How does a binder grip a surface that offers so little to hold? This site on a bacterial cytokinin riboside 5'-monophosphate phosphoribohydrolase includes an alanine-rich helix, whose methyl groups make a low, nonpolar patch among loops and charged side chains. The binder, a nanobody, has to deal with both kinds of chemistry.

Target sequence: MRRLAVYCGASMGADPAYAAAADALGAAIAERGIGLVYGGGRLGLMGVVADSALRHGGEAHGVIPQALVDLEAAHRGLTELHVVTTMHERKAKMTELCDAFVALPGGIGTLDELFEAWTWNALGYHAKPFALLDVGGFWRGLTGFLDTVAESGFMSGPRRAQLLYAEGVDEALDLLTDATARAERKVVL

Starting nanobody: QVQLQESGGGLVQPGGSLRLSCAASGSTRNIALMGWYRQDPGKGRELVALIVPHGSIYYAGSVKGRFTISRDNAKNTVYLEMSSLKPEDTAVYYCNAIQEGPGRRIKTFWGQGTQVTVSS

The predicted pose of the binder on its target:
């Protein structure tokens, strides 16, 4: 796994554990030689993960709409900043740049990004793995509802199982690295 | 376990200053982050300021330029210097600490809170 896309909040949220997980994730991907791909913002958990990756000598590749650059929301210290026009282009570019996806805590934008990545995988646009990094049970309501979706017949068991789940940074990275390696072998054969 | 002891809260007039402190004791190895959150009655906690061991500092927009966080790593103590206080800063202020365990798993610790009241 060469690059990991991180979806996360533009705010810090109400629990300091969210920022701690973002900081630990940024450190861990940098130490593993994995490049960060993210929304390019300087605020909230986005800023925390990018600052941590850069501090630990890693690369950070941001993808940000011009409108957010105009509002001075862009991070200024990144390895590379891709300026796009629309949120659709942002999501598409992030998918192009990464080998896997992980969601930290966040709001509706994080959910939008995660579910688009999952839907594109289901439609065959990519074979890249994706995971939740759960912090203090933040994702438990969602995983419970997704079980209901599958049990109600709107999602197959194998598709439901595609969304990986981890409670620790190293666990998430190990799961995604293994899943990325399996996906690459299928493509070759 | 990590125990957090806050001090320095109180009643102050608008435009005044306070200094909050919070000392961590007990099993304090690998404390990665320390910070301050505050809570109004009937609302969730909100970030005030956060500091990592290697110097990154994050402030809420509403306090940036008025509040300063600092950390004494030798004492495992975090400080919040509050100036130009407004009635909107009235809240219970909670110290927090984040301890990083094996596999970068996170343990969160909270103090009991200290009341800050800004009243004309």
């Amino acid at each position: 796994m060469r690059r990991l896309a991180v979806y996360c909040g533009a705010s810090m949220g109400a629990d300091p554990a969210y920022a701690a997980a973002a900081d630990a994730l940024g450190a861990a991907i940098a130490e593993r030689g994995i490049g960060l791909v993210y929304g390019g913002g300087r605020l909230g958990l986005m800023g925390v993960v990018a600052d941590s990756a850069l501090r630990h000598g890693g690369e950070a590749h941001g993808v940000i709409p011009q409108a957010l650059v105009d509002l001075e929301a862009a991070h200024r210290g990144l390895t590379e900043l891709h300026v796009v026009t629309t949120m659709h282009e942002r999501k598409a570019k992030m998918t192009e740049l990464c080998d896997a996806f992980v969601a930290l805590p966040g709001g509706i934008g994080t959910l939008d990004e995660l579910f688009e990545a999952w839907t594109w995988n289901a439609l065959g646009y990519h074979a890249k793995p994706f995971a939740l990094l759960d912090v203090g049970g933040f994702w438990r309501g969602l995983t419970g509802f997704l079980d209901t979706v599958a049990e109600s017949g709107f999602m197959s068991g194998p598709r439901r199982a595609q969304l990986l789940y981890a409670e620790g940074v190293d666990e998430a990275l190990d799961l995604l690295t293994d899943a990325t390696a399996r996906a690459e072998r299928k493509v070759v054969l | 376990q990590v125990q957090l002891q806050e001090s320095g809260g109180g009643l102050v007039q608008p435009g005044g200053s306070l200094r909050l402190s919070c000392a961590a004791s007990g099993s304090t190895r690998n404390i990665a982050l320390m910070g301050w959150y505050r809570q109004d009655p009937g609302k969730g906690r909100e970030l005030v300021a956060l500091i990592v061991p290697h110097g990154s500092i994050y402030y809420a927009g509403s306090v940036k330029g008025r509040f300063t966080i600092s950390r004494d790593n030798a004492k495992n103590t975090v400080y919040l210097e509050m100036s130009s206080l407004k009635p909107e800063d009235t809240a219970v202020y909670y110290c927090n600490a984040i301890q990083e365990g094996p596999g970068r798993r996170i343990k969160t610790f909270w103090g009991q809170g200290t009341q800050v009241t800004v009243s004309s």

Nothing here is measured: the structures and the effects on binding all come from computational prediction. Residues are numbered sequentially along each chain, not by an antibody scheme. Each round is compared with the parent sequence, the best design up to that point.

## Round 1: G55R and S56F

What happens when two small CDR2 residues grow, through G55R and S56F?

Prediction: The pair is predicted to impair binding, so the parent sequence stays. Binder S56 originally hydrogen-bonds to target R55, while binder G55 has no steady contact. Phenylalanine cannot make that bond, and the added arginine might repel the target's, but the variant has no reliable pose in which to check either idea.

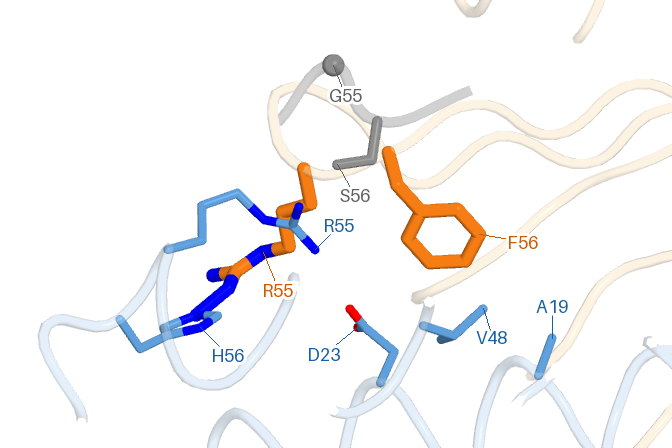
G55R and S56F near target A19, D23, V48, R55 and H56, with old side chains gray, new ones orange and target residues blue. Here and below, any dashes link polar atoms that lie close in one sampled model; the text follows the consensus of the predictions, so the two can differ.

## Round 2: Y58I and I106L

How does the nanobody respond to Y58I in CDR2 with I106L in CDR3?

Prediction: These replacements are expected to reduce affinity and are dropped. In the parent sequence, Y58 lies against target M12 and V48 and hydrogen-bonds to target D51, while I106 touches target A17 and A20. The variant cannot be placed with confidence. Losing tyrosine's ring and hydroxyl is a plausible cost, though leucine's different branching may also matter.

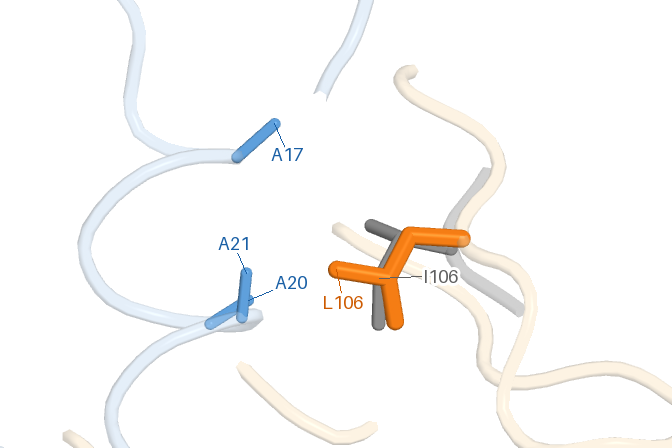
I106L beside target A17, A20 and A21.

## Round 3: L33V and G103K

What follows from combining L33V in CDR1 with G103K in CDR3?

Prediction: Binding is predicted to be impaired, and neither replacement is kept. Beforehand, binder L33 rests on target A19 and A20, and binder G103 grazes the target loop from G168 to D170. Lysine might crowd that loop or restrict the CDR3 backbone, but the new pose is uncertain and the two effects cannot be separated.

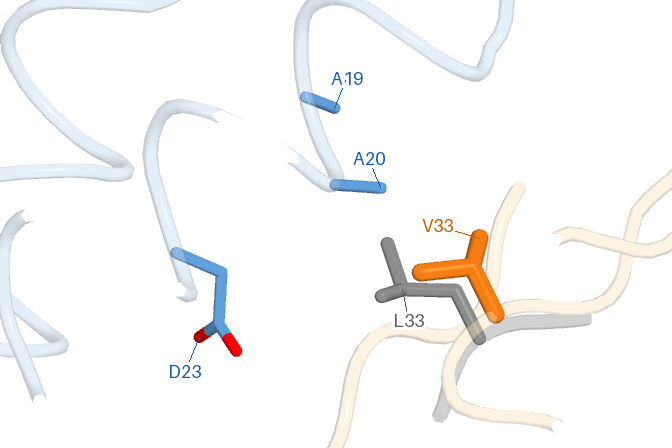
L33V near target A19, A20 and D23.

## Round 4: S56K and I98V

What if S56K adds a charge to CDR2 while I98V shortens a CDR3 side chain?

Prediction: Together they are expected to enhance affinity greatly, and both enter the parent sequence. Binder position 56 trades its hydrogen bond to target R55 for a salt bridge with target D51. V98 touches target P16 and A20, as isoleucine does. Elsewhere, binder L50 reaches target P16, and binder G103 forms backbone-to-backbone hydrogen bonds with target V169 and D170. The nanobody may be settling closer, though this round cannot say which replacement is responsible.

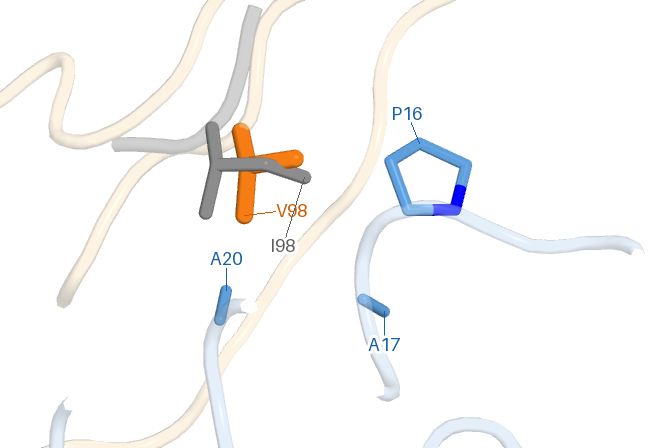
I98V beside target P16, A17 and A20.

## Round 5: V52F

How does an aromatic ring fare in CDR2, through V52F?

Prediction: V52F is predicted to improve binding and is carried forward. Valine only brushes target D23 and R55, whereas phenylalanine lies against target A20 and D23, probably filling space the shorter side chain leaves open. Binder H54 also gains a hydrogen bond to target R55, while binder Y58 loses its bond to target D51.

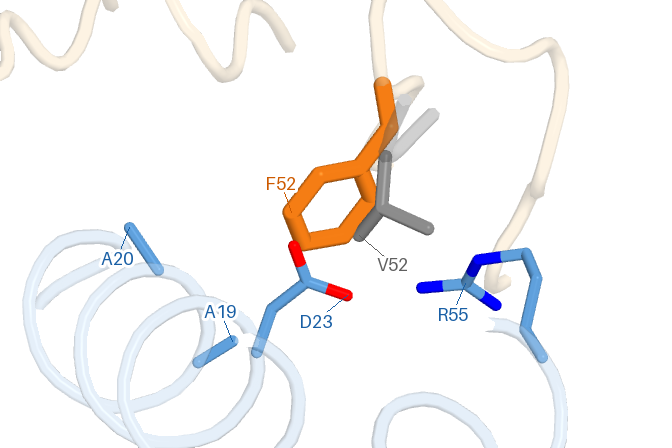
V52F among target A19, A20, D23 and R55.

## Round 6: L33R and G103F

What is the effect of L33R together with G103F?

Prediction: A large reduction in affinity is expected, so the parent sequence stands. There, L33 contacts target P16 and A20, and the G103 backbone bonds to target V169 and D170. No dependable pose emerges for the variant. Arginine may bury a charge against nonpolar groups, and phenylalanine may disrupt the backbone pairing; either could explain the loss.

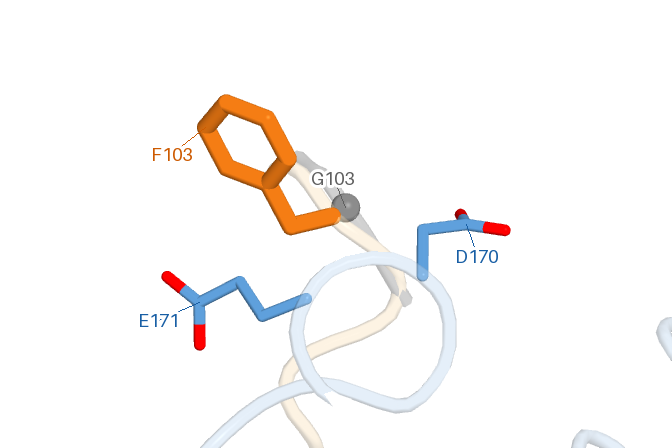
G103F near target D170 and E171.

## Round 7: V98I

Does it matter if V98I restores the original isoleucine?

Prediction: The reversal is predicted to impair binding, and valine stays. Both side chains touch target P16, A17 and A20, so the differences lie elsewhere. Binder F52 loses contact with target A20, and binder R104 and T108 lose hydrogen bonds to the target's A24 backbone and D15, respectively. One extra carbon seems to disturb the surrounding fit, which suggests that valine contributes to the gain in round 4.

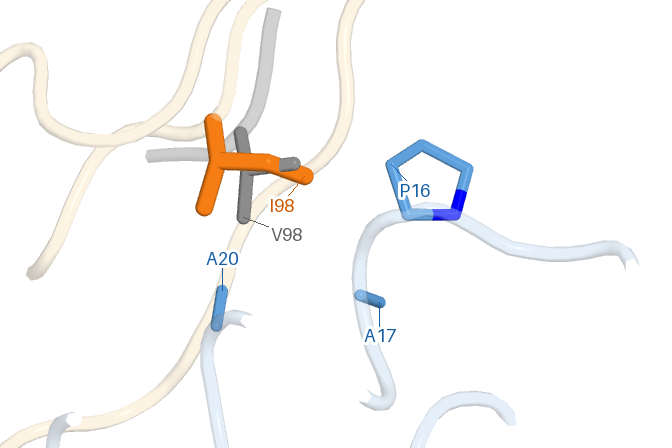
V98I beside target P16, A17 and A20.

## Round 8: H54Q and Y58K

What happens when H54Q and Y58K exchange two CDR2 rings for flexible polar chains?

Prediction: This combination is expected to reduce affinity sharply and is discarded. Q54 still touches target R55 but lacks histidine's hydrogen bond to it. K58 only skims target V48 and D51, giving up tyrosine's packing against target M12 and V48. Binder F52 also shifts from target A20 to V48. Lost packing and the lost bond may both contribute.

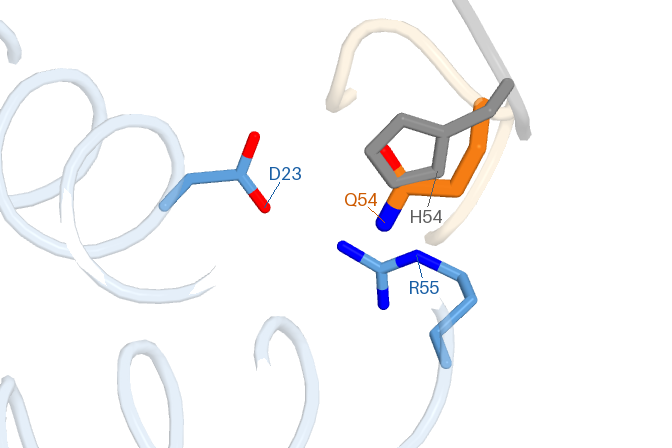
H54Q near target D23 and R55.

## Round 9: I106F

How does the target helix accommodate I106F in CDR3?

Prediction: I106F is predicted to improve binding greatly, and it joins the parent sequence. Isoleucine covers target A17, A20 and A21, while phenylalanine covers A20, A21 and A24, farther along the helix. A broad, flat ring plausibly suits this low bed of methyl groups. Binder Y58 regains its hydrogen bond to target D51, although binder R104 loses its bond to the target's A24 backbone.

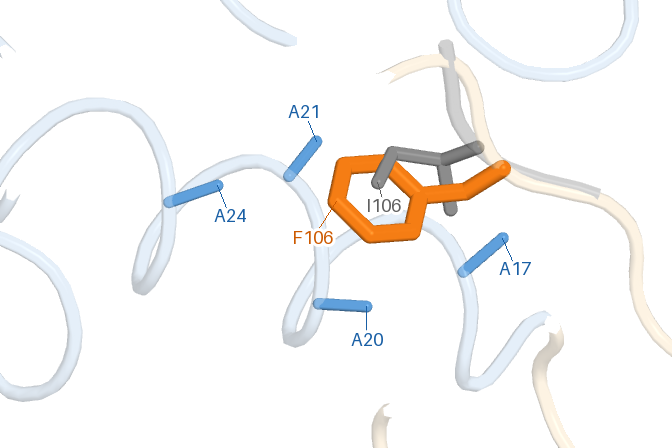
I106F beside target A17, A20, A21 and A24.

## Round 10: F106I and T108W

What if the aromatic bulk moves along CDR3, through F106I and T108W?

Prediction: Severely impaired binding is predicted, and both replacements are rejected. In the parent sequence, F106 covers target A20, A21 and A24, while T108 touches target P16 and hydrogen-bonds to target D15 and the A17 backbone. The variant's placement is unresolved. Undoing round 9 could account for a large loss by itself, so tryptophan's share is unknown.

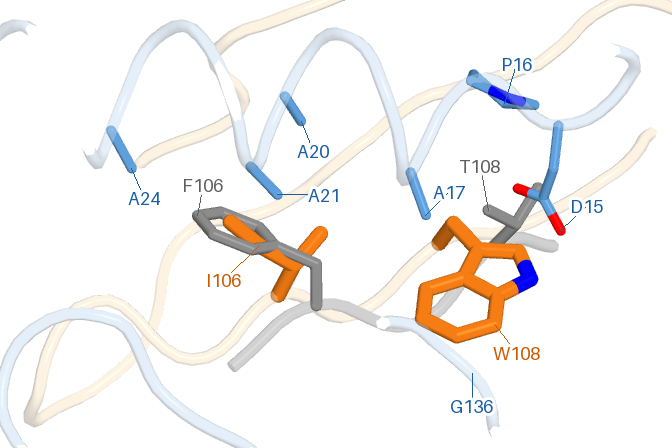
F106I and T108W near target D15, P16, A17, A20, A21 and A24.

## Round 11: N30R

What does a positive charge in CDR1 do, introduced by N30R?

Prediction: Affinity is expected to stay about the same, and the parent sequence keeps N30. Neither asparagine nor arginine makes a lasting contact with the target, so the added charge apparently has no partner.

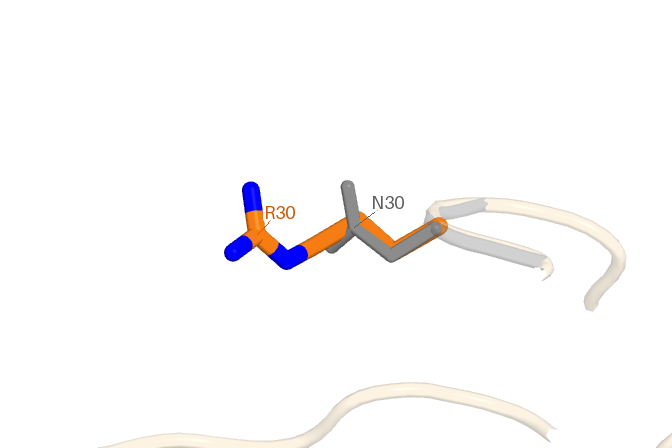
N30R, with no target residue close enough to be drawn.

## Round 12: L33G

What happens when L33G removes a CDR1 side chain altogether?

Prediction: Binding is predicted to be essentially unchanged, and L33 is retained. Glycine gives up leucine's contacts with target A19 and A20. Binder Y37 picks up target D15, while binder Y58 loses its hydrogen bond to target D51. Either leucine's packing is worth little or the rearrangement offsets it: a residue can touch the target without being needed.

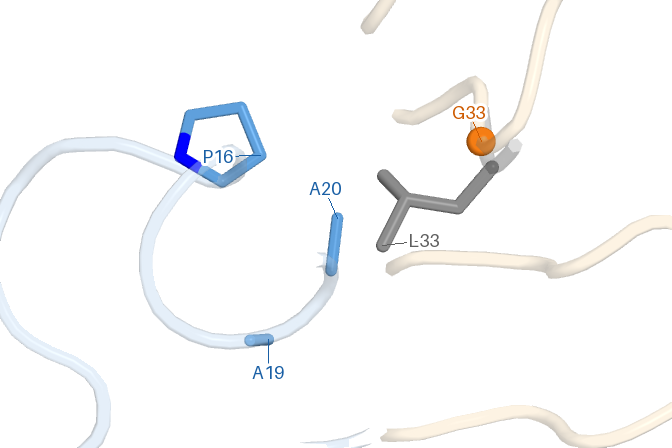
L33G near target P16, A19 and A20.

## Round 13: L33V

How does L33V behave on its own?

Prediction: No appreciable change in affinity is expected, so the parent sequence holds. Valine touches target P16 in place of leucine's A19 and A20. This tolerance points toward G103K as the trouble in round 3, although the parent sequence has changed since then.

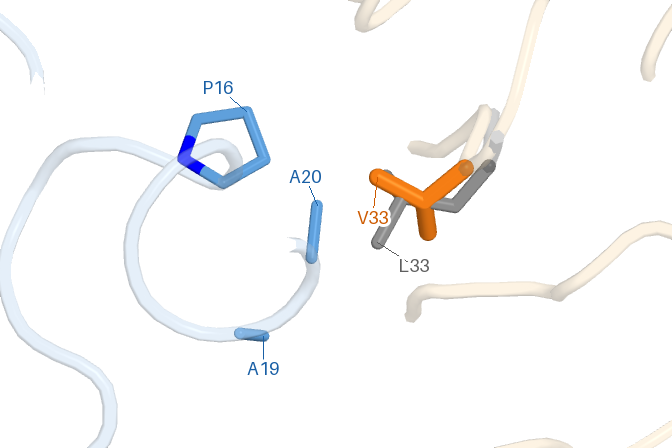
L33V beside target P16, A19 and A20.

## Round 14: T108H

What comes of exchanging one hydrogen-bonding side chain for another in CDR3, with T108H?

Prediction: The replacement is predicted to impair binding and is not adopted. Histidine still hydrogen-bonds to target D15 and also leans against it, but loses threonine's contact with target P16 and its bond to the target's A17 backbone. Binder L50 loses P16 too. Compact threonine, with both a hydroxyl and a methyl group, seems better shaped for this partly polar corner.

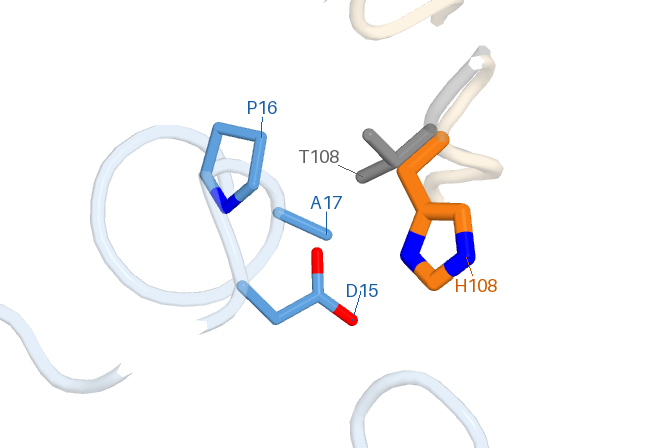
T108H beside target D15, P16 and A17.

## Round 15: K56D

What does reversing a CDR2 charge with K56D do?

Prediction: Expected affinity is about level, and K56 remains. Lysine forms a salt bridge with target D51. Aspartate sits near that like charge but bridges to target R55 instead, and binder H54 gains contact with target D23. With both signs on offer, this edge of the site appears able to partner either charge.

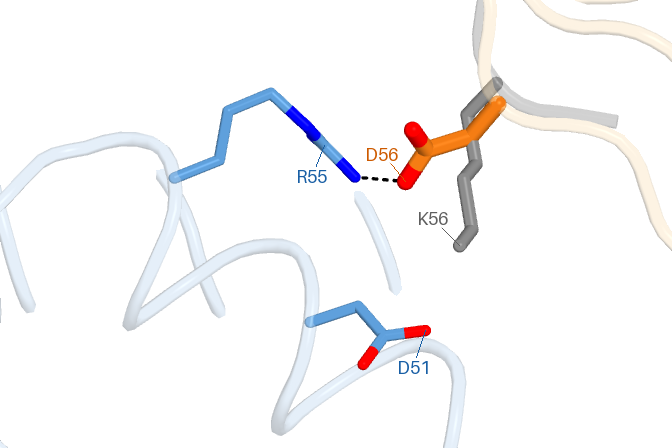
K56D near target D51 and R55.

## Round 16: L33A and K56D

What results when L33A accompanies K56D?

Prediction: The pair is predicted to leave binding much as it is, and the parent sequence is kept. A33 makes no steady contact, where leucine touches target A19 and A20. D56 again swaps the bridge to target D51 for one to R55, this time lying near the like charge of target D23. As in round 12, binder Y37 gains target D15 and binder Y58 loses its bond to target D51. Both positions seem tolerant even when changed together.

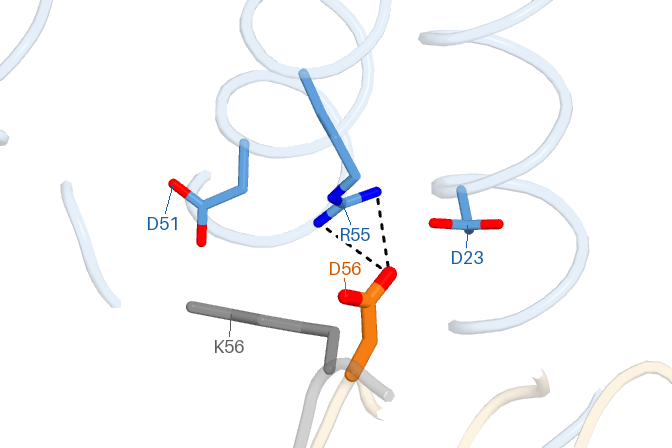
K56D among target D23, D51 and R55.

## What this target wants

The best design overall comes from round 9 and carries V52F, S56K, I98V and I106F. Together these are expected to enhance affinity greatly over the start, and the interface is modelled with confidence.

Final nanobody: QVQLQESGGGLVQPGGSLRLSCAASGSTRNIALMGWYRQDPGKGRELVALIFPHGKIYYAGSVKGRFTISRDNAKNTVYLEMSSLKPEDTAVYYCNAVQEGPGRRFKTFWGQGTQVTVSS

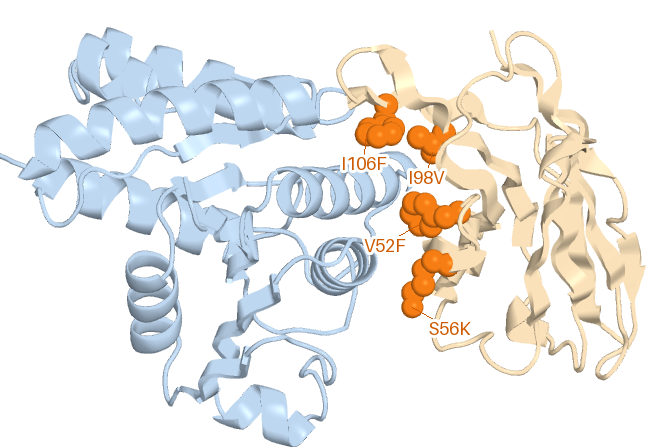
The whole final complex, with the target pale blue, the binder pale orange and side chains that differ from the start as orange spheres.

The predictions favor nonpolar side chains sized to their places along the target's alanine-rich helix. Phenylalanine suits binder position 106, over target A20, A21 and A24, and position 52, over target A19, A20 and D23. At binder position 98, beside target P16, valine does better than the larger isoleucine.

Around this core, they favor T108 for its hydrogen bonds to target D15 and the A17 backbone. They also support keeping binder G103, paired with the backbone of target V169 and D170, H54, bonded to target D23 and R55, and Y58, against target M12, V48 and D51, though these three are only changed in double replacements. Binder R104 forms modelled salt bridges with target E31 and D170, and R105 with target E167, but neither is varied.

Other binder positions look more forgiving: 56 accepts lysine or aspartate, 33 accepts leucine or smaller residues, and 30 accepts arginine. The predictions argue against adding bulk at 98 or 108 and against losing the ring at 106. More tentatively, they disfavor large side chains at 103 and removal of the tyrosine at 58.